# Beside a pair of tryptophans: a minibinder for a DUF6504 protein

A tryptophan at the end of a strand, with a second tryptophan right beside it, marks this site on a DUF6504 domain-containing protein from Chloroflexota. The binder modelled against it was a 91-residue miniprotein. Every structure and binding change here was predicted by computation, and none was observed in an experiment.

Target sequence: MSTLSPLGLPRPVEVRLGADGEPRSLRRWRRRGAPGSLLAVRRVEEVWRVAEEWWREAPLARTYYRVLVEGGGVLTLFHDDAQPPGGGWYEQRG

Starting binder: GHRIYYVSSDVMKEAREKVIEKYAKRVKGKKSLTKKDKFNIFESVLEEVLEEIAKSRESSVSPTEIEILRNLFLDYFDEAIKEIEEYLKNQ

Modelled complex:
Amino acid sequence: MSTLSPLGLPRPVEVRLGADGEPRSLRRWRRRGAPGSLLAVRRVEEVWRVAEEWWREAPLARTYYRVLVEGGGVLTLFHDDAQPPGGGWYEQRG
Amino acid sequence: GHRIYYVSSDVMKEAREKVIEKYAKRVKGKKSLTKKDKFNIFESVLEEVLEEIAKSRESSVSPTEIEILRNLFLDYFDEAIKEIEEYLKNQ
């Protein structure tokens, strides 16, 4: 859990998963908490896991997905693996 | 399916140790550092350490792994500084 500046914090996102458990689409939240436009995932490029005990007492467990989205952009998403697959998704700000 | 990679524990340990060492040297003898000063120093040290790791490990560390490490260190800045300063007091 980080207390750094808001500009550096990952953004919560809503992610829909395919049958294989990988992201198929995401929605960013609008200012009023309404869901934004659907952004489809064309391909997952890389999957990385982190499982460490380092600066904190609690283990750090995240799965990062580097994804190619419709429109040609590349985004980095991660799941906080302490949470169920239906929640705990973030867009890494970069 | 996709190949799943793991961020290396050895790389994370090396990064942590080098950040502690370089940060300690960079702040030695300085007084009245603000949190912003500490963050700027920490970020600079982190960039140096990650560049050294990327150079020394070449193709065995991917750019994605470096990006993940950078963001993890920055996400945990407050905890990192607390630990480093406590380490320095107990030297």

The binder's N-terminal loop ran along the target's Val47 and Arg49, while its first and third helices met the target's Trp54 and Trp55. A script made each candidate from the best design so far, called the template, which stayed in place unless a candidate beat it.

## The strand edge and the third helix

The first candidate was Ile4Tyr + Phe39Asn + Glu79Asp. Binder Ile4 rested on the target's Val47 and Arg49, Glu79 grazed target Trp55, and Phe39 had no steady contact. Put simply, the set made the binder stick less tightly in the prediction. Tyr4 kept the same neighbours, but binder Ser9 lost its hydrogen bond to target Glu52, suggesting a small shift along the strand.

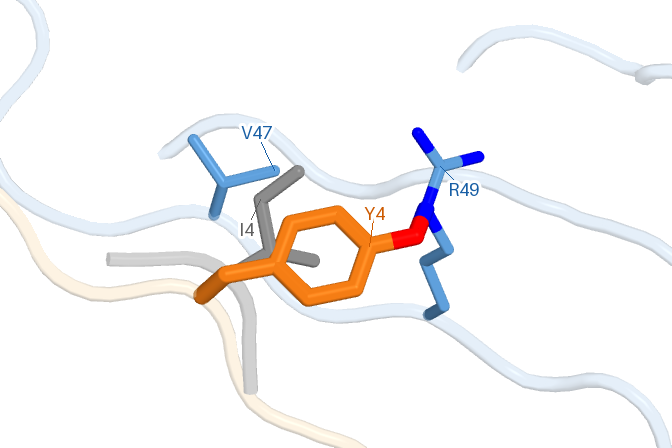
Ile4Tyr beside target Val47 and Arg49, with the old side chain gray, the new one orange and target residues blue. Throughout, dashed lines are the polar contacts of just the one model drawn; the text goes by what most predictions agree on, which may be fewer bonds.

Asp75Ser + Tyr76Val changed two neighbours. Binder Asp75 touched target Pro10 and formed a salt bridge with Arg62, while Tyr76 lay against the target's Trp54, Trp55, Arg56 and Leu60. With these in place, predicted binding was far weaker. The model could not place the binder reliably, perhaps because a charge pair and a broad ring went together.

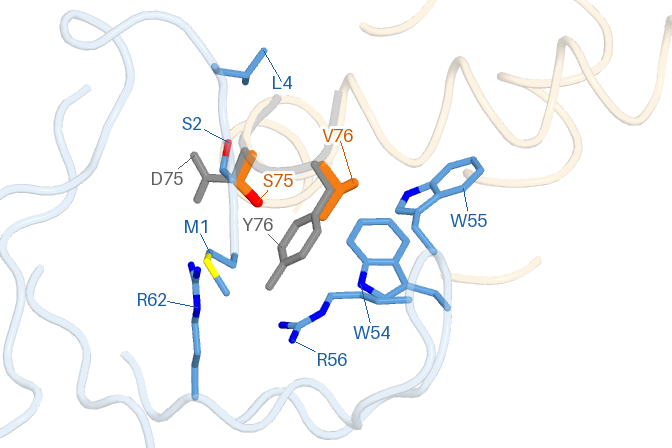
Asp75Ser and Tyr76Val, overlaid on the template's pose, near target Trp54, Trp55, Arg56 and Arg62.

Next came Tyr6Glu + Asn71Phe + Glu83Asp, at positions touching the target's Arg49, Gln92 and Trp55, respectively. In the computed comparison, this set outperformed the template and took its place. Binder Phe71 reached target Thr76 as well as Gln92, while Glu6 only brushed the strand and Asp83 stayed on Trp55. The ring's extra coverage plausibly helped, though it was not tested alone.

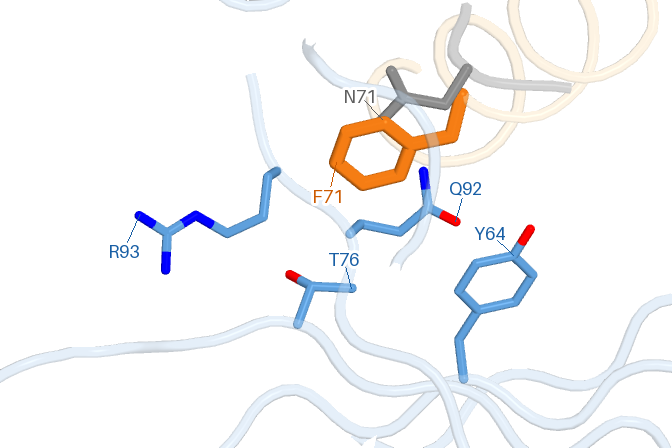
Asn71Phe among target Tyr64, Thr76, Gln92 and Arg93.

## Around the target's tryptophans

In Ile4Tyr + Arg16Tyr + Glu43Ala, binder Ile4 had been on the strand, Arg16 against target Trp54 and Trp55, and Glu43 without a steady partner. The variant's predicted grip was looser than before. Tyr4 gained a hydrogen bond to target Glu22 but left Arg49, and Tyr16 kept only Trp54. The rigid rings may have fitted less well than the side chains they displaced.

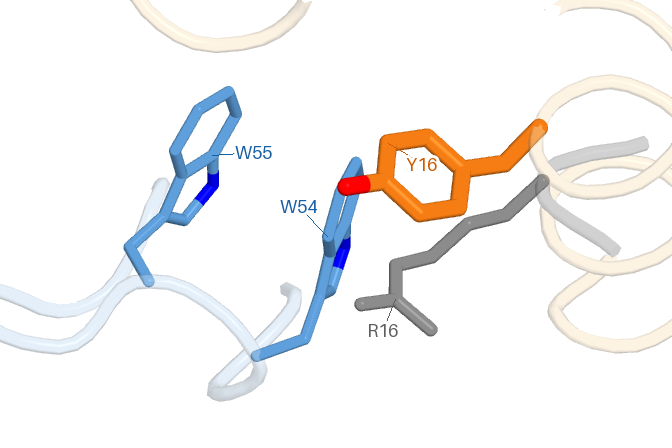
Arg16Tyr beside target Trp54 and Trp55.

Glu65Phe + Tyr76Met altered the binder's contact with target Trp48 and its tyrosine, which now sat against target Leu60 and Arg62. Once introduced, the pair sharply impaired modelled binding. Phe65 stayed on Trp48, but binder Ser62 lost touch with it, and Met76 met only the target's Trp54 and Trp55. A flexible chain may be a poor substitute for the flat ring.

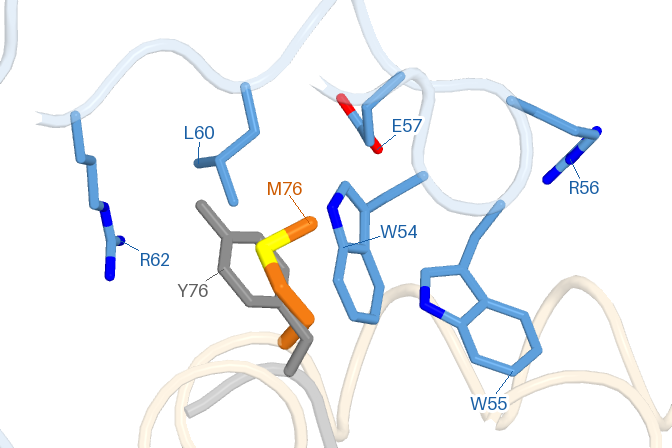
Tyr76Met near target Trp54, Trp55, Leu60 and Arg62.

## The paired strand and the salt bridge

Tyr5Arg + Phe39Glu + Phe42Tyr followed. Binder Tyr5 made backbone hydrogen bonds with the target's Val47 and Arg49 and leaned on Trp48. Phe39 skimmed target Leu4, and Phe42 had no steady contact. The binder was predicted to stick about as well as before, so the template stayed. Glu39 settled against Leu4, and Arg5 kept the tyrosine's contacts, probably because backbone pairing needs no particular ring.

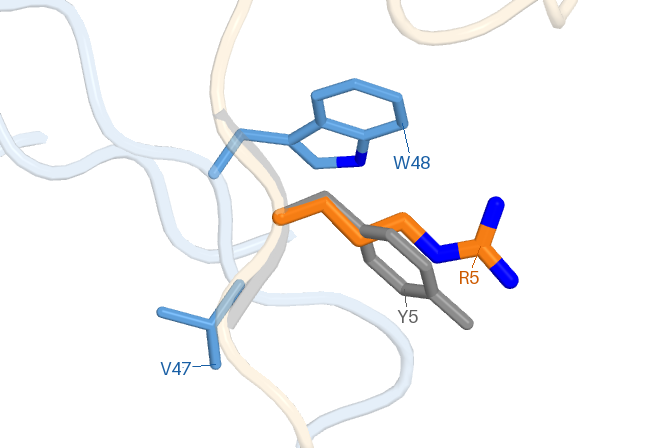
Tyr5Arg beside target Val47 and Trp48.

Ile4Glu + Tyr5Ile + Phe73Tyr changed both of those strand-facing positions, 4 and 5, along with the binder phenylalanine against target Trp54 and Trp55. With this trio, computed binding was much weaker than the template's. No trustworthy arrangement emerged, so contacts cannot explain the loss, although a charge beside target Val47 is one suspect.

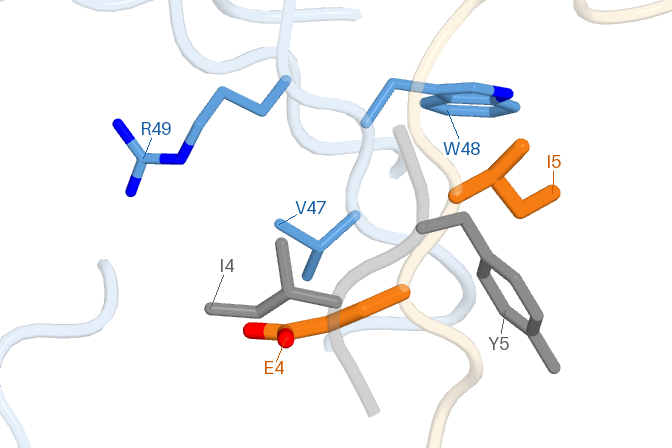
Ile4Glu and Tyr5Ile along target Val47, Trp48 and Arg49.

Phe39Tyr + Arg70Lys + Asp75Val combined two peripheral binder positions with the aspartate paired to target Arg62. This set underperformed the template by a wide predicted margin. Tyr39 touched target Thr3 and Leu4, but Val75 scarcely reached Arg62, and binder Leu72 lost that contact too. Removing the arginine's charge partner seems the likeliest cause.

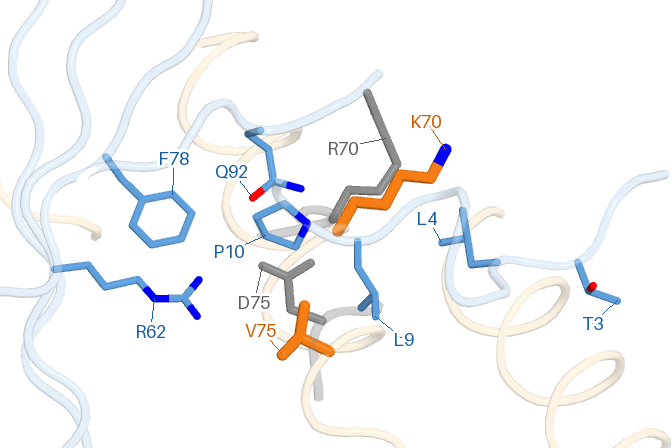
Arg70Lys and Asp75Val, with target Pro10, Arg62, Phe78 and Gln92.

Tyr5Asn + Asp83Glu revisited the binder residue over target Trp48 and restored the original glutamate beside target Trp55. The modelled grip was tighter than before, and this became the template. Asn5 kept the backbone pairing and added a side-chain hydrogen bond to the backbone of target Val47, while Glu83 bonded to the backbone of target Arg56. Either bond could have helped secure its end of the interface.

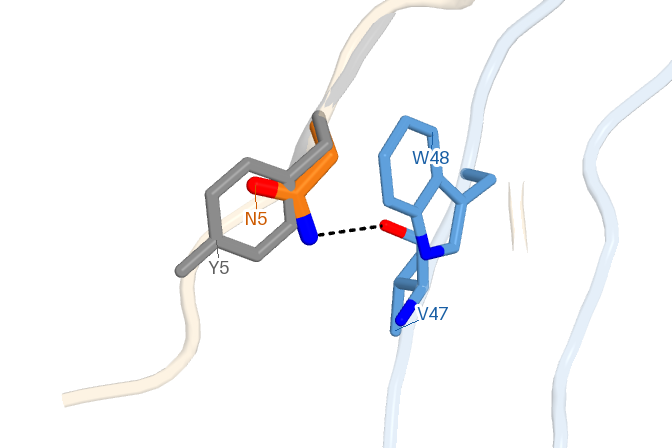
Tyr5Asn next to target Val47 and Trp48.

## Across the face of the third helix

Arg16Leu + Tyr76Trp changed two binder residues touching target Trp54 and Trp55, with Tyr76 also reaching Ala58 and Leu60. Introducing them severely impaired predicted binding. The model found no dependable placement. Tryptophan may have been too bulky, or leucine too short and nonpolar.

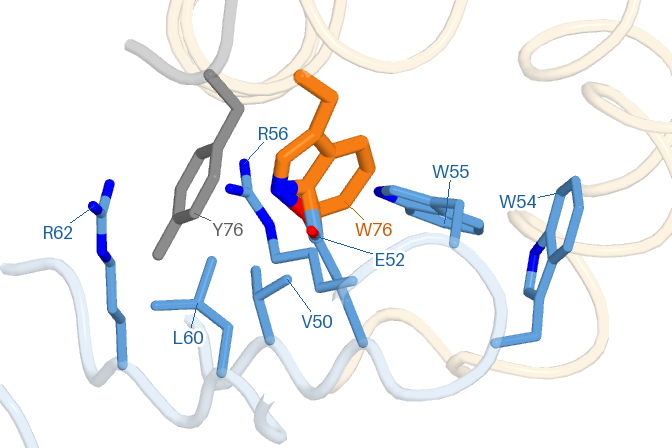
Tyr76Trp among target Trp54, Trp55, Leu60 and Arg62.

With Asn5Arg + Phe71Ile + Glu79Leu, the binder exchanged residues touching the target's strand, its Thr76 and Gln92, and its Trp55. In short, it was expected to stick far less tightly. Arg5 lacked the asparagine's extra bond, Ile71 missed Thr76, and Leu79 left Trp55. Arginine had been tolerated at position 5 earlier, so several losses probably added up.

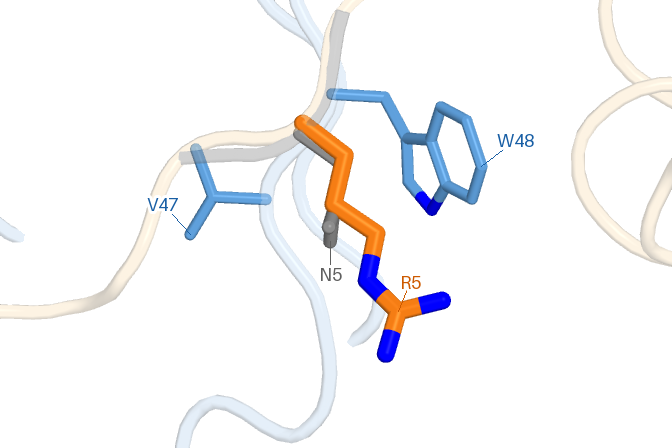
Asn5Arg against target Val47 and Trp48.

Phe73Tyr + Tyr76Asp altered two binder rings lying against the target's tryptophans. With both in place, modelled binding was weaker. Tyr73 held the same contacts, whereas Asp76 traded its broad packing for a hydrogen bond to target Trp54, which apparently did not make up the difference.

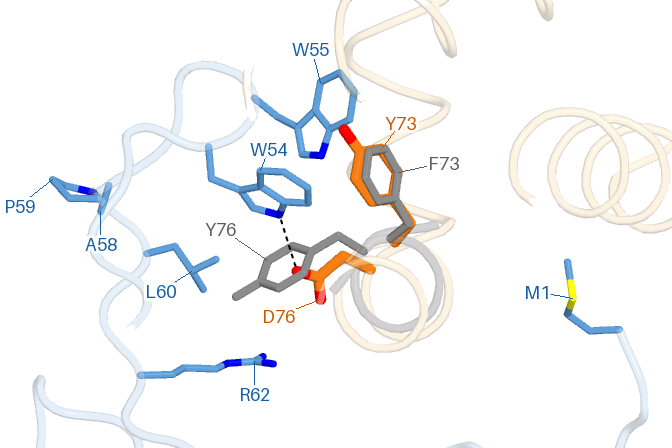
Phe73Tyr and Tyr76Asp near target Trp54, Trp55, Ala58 and Leu60.

Asp75Tyr + Glu79Phe put rings in place of two binder acids. Asp75 had engaged the target's Pro10, Arg62 and Gln92, and Glu79 its Trp55. The pair fell far behind the template in the prediction. Phe79 added target Ala58, but Tyr75 made only glancing contact with Arg62, again pointing to the missing salt bridge.

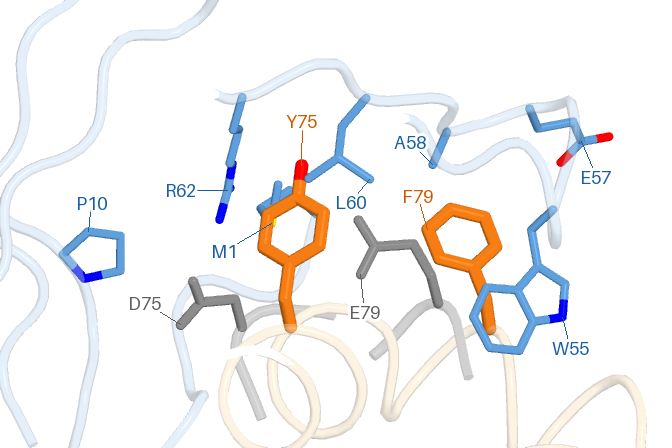
Asp75Tyr and Glu79Phe with target Pro10, Trp55, Ala58 and Arg62.

## The first helix and the rim of the site

Arg16Lys + Phe39Leu changed the binder arginine on target Trp54 and Trp55, plus a residue then lacking steady contact. The computed grip was tighter, and the pair was carried forward. Lys16 kept both rings and hydrogen-bonded to Trp54's backbone, while the backbone of binder Leu72 gained a bond to Trp54. Leu39 had no steady partner, so lysine is the likelier contributor, though this is unproven.

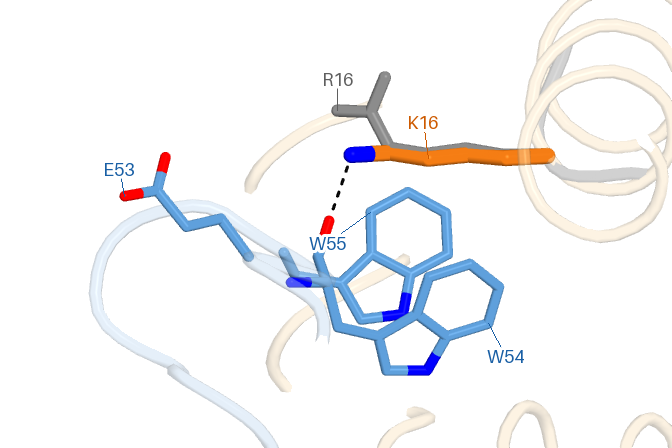
Arg16Lys beside target Glu53, Trp54 and Trp55.

Asn5Gly + Phe71Asn removed the binder side chain bonded to target Val47 and the ring against target Thr76 and Gln92. Together they greatly impaired predicted binding. Gly5 kept its backbone pairing but lost Trp48, binder Ile4 came off the strand, and Asn71 touched only Gln92. Glycine may have loosened the loop just as the helix lost coverage.

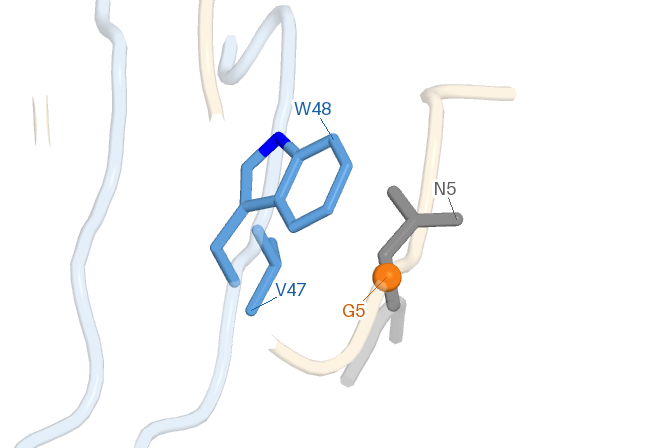
Asn5Gly alongside target Val47 and Trp48.

Glu6Asp + Tyr76Asn shortened a binder residue skimming target Trp48 and Arg49, and replaced the tyrosine spanning target Trp54 to Leu60. Simply put, the modelled binder stuck much less tightly. Asp6 gained a salt bridge with Arg49, but Asn76 retained only Trp54. The lost ring probably outweighed the new charge pair.

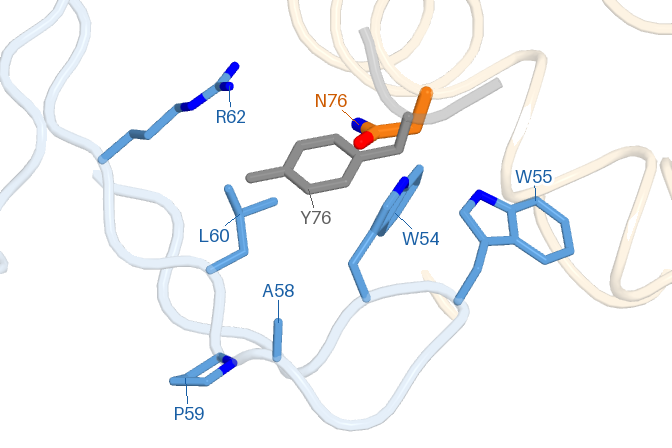
Tyr76Asn near target Trp54, Trp55, Ala58 and Leu60.

Ser9Glu + Glu65Asp changed the binder's hydrogen-bond partner for target Glu52 and a residue resting on target Trp48. With these in place, predicted binding was far weaker. Glu9 brought a negative charge close to Glu52, Asp65 hardly reached Trp48, and binder Val7 lost its backbone bond to target Arg49. Repulsion may have pried the strands apart.

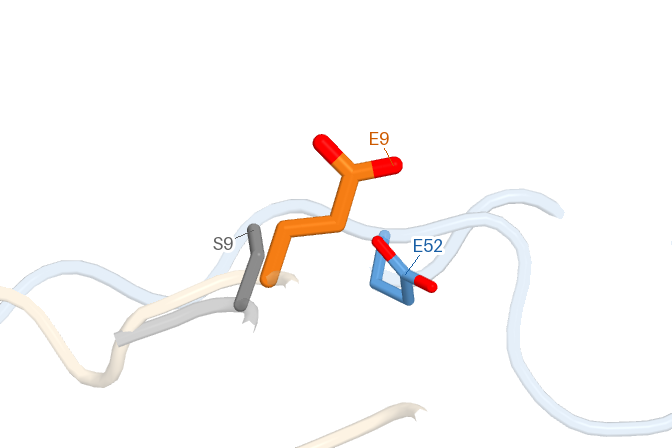
Ser9Glu next to target Glu52.

Phe71Ser + Ala80Tyr shrank the binder ring at target Thr76 and Gln92 and enlarged the alanine against target Trp55. The computed standing was far below the template's. Ser71 hydrogen-bonded to Gln92 but lost Thr76. Tyr80 touched Trp55 while binder Ile20 no longer did, which suggests crowding.

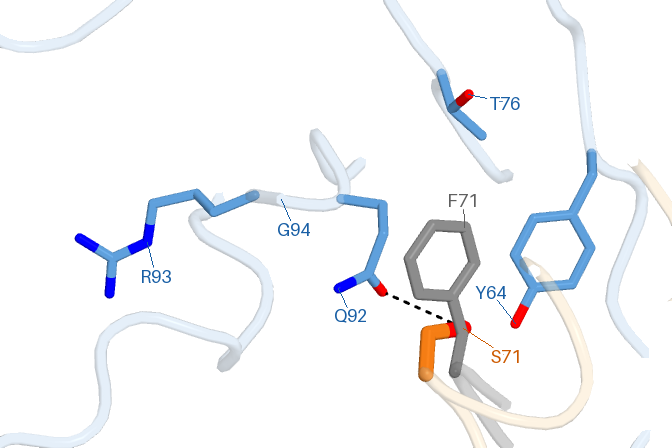
Phe71Ser among target Tyr64, Thr76, Gln92 and Arg93.

## What this surface asks of a binder

The best design carried Tyr5Asn + Tyr6Glu + Arg16Lys + Phe39Leu + Asn71Phe. It was predicted to bind far better than the start, with a confidently modelled interface.

Final binder: GHRINEVSSDVMKEAKEKVIEKYAKRVKGKKSLTKKDKLNIFESVLEEVLEEIAKSRESSVSPTEIEILRFLFLDYFDEAIKEIEEYLKNQ

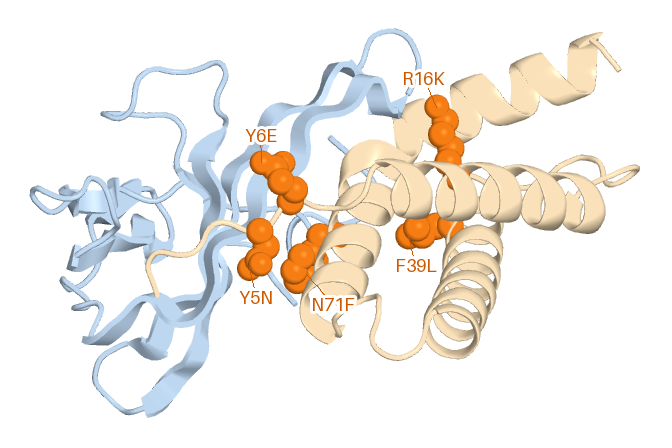
The final complex, with the target pale blue, the binder pale orange and side chains that differ from the start as orange spheres.

The predictions favor a binder that pairs its backbone with the target's Val47 and Arg49 through positions 5 and 7, with isoleucine at 4, a hydrogen-bonding asparagine at 5 and a small, neutral serine at 9 facing target Glu52. Around target Trp54 and Trp55, they favor lysine at 16, hydrophobic Met12, Ile20, Leu72 and Phe73, a small residue at 80 and a glutamate at 83 that reaches the nearby backbone.

The clearest preferences lay in the third helix: phenylalanine at 71 to cover target Thr76 and Gln92, aspartate at 75 to pair with target Arg62, and tyrosine at 76 against the tryptophans and Leu60. Every candidate that gave up one of these was predicted to bind worse, although each carried other replacements too. The models also argue against an acid facing target Glu52, glycine in the paired strand, and trading broad packing for a lone hydrogen bond.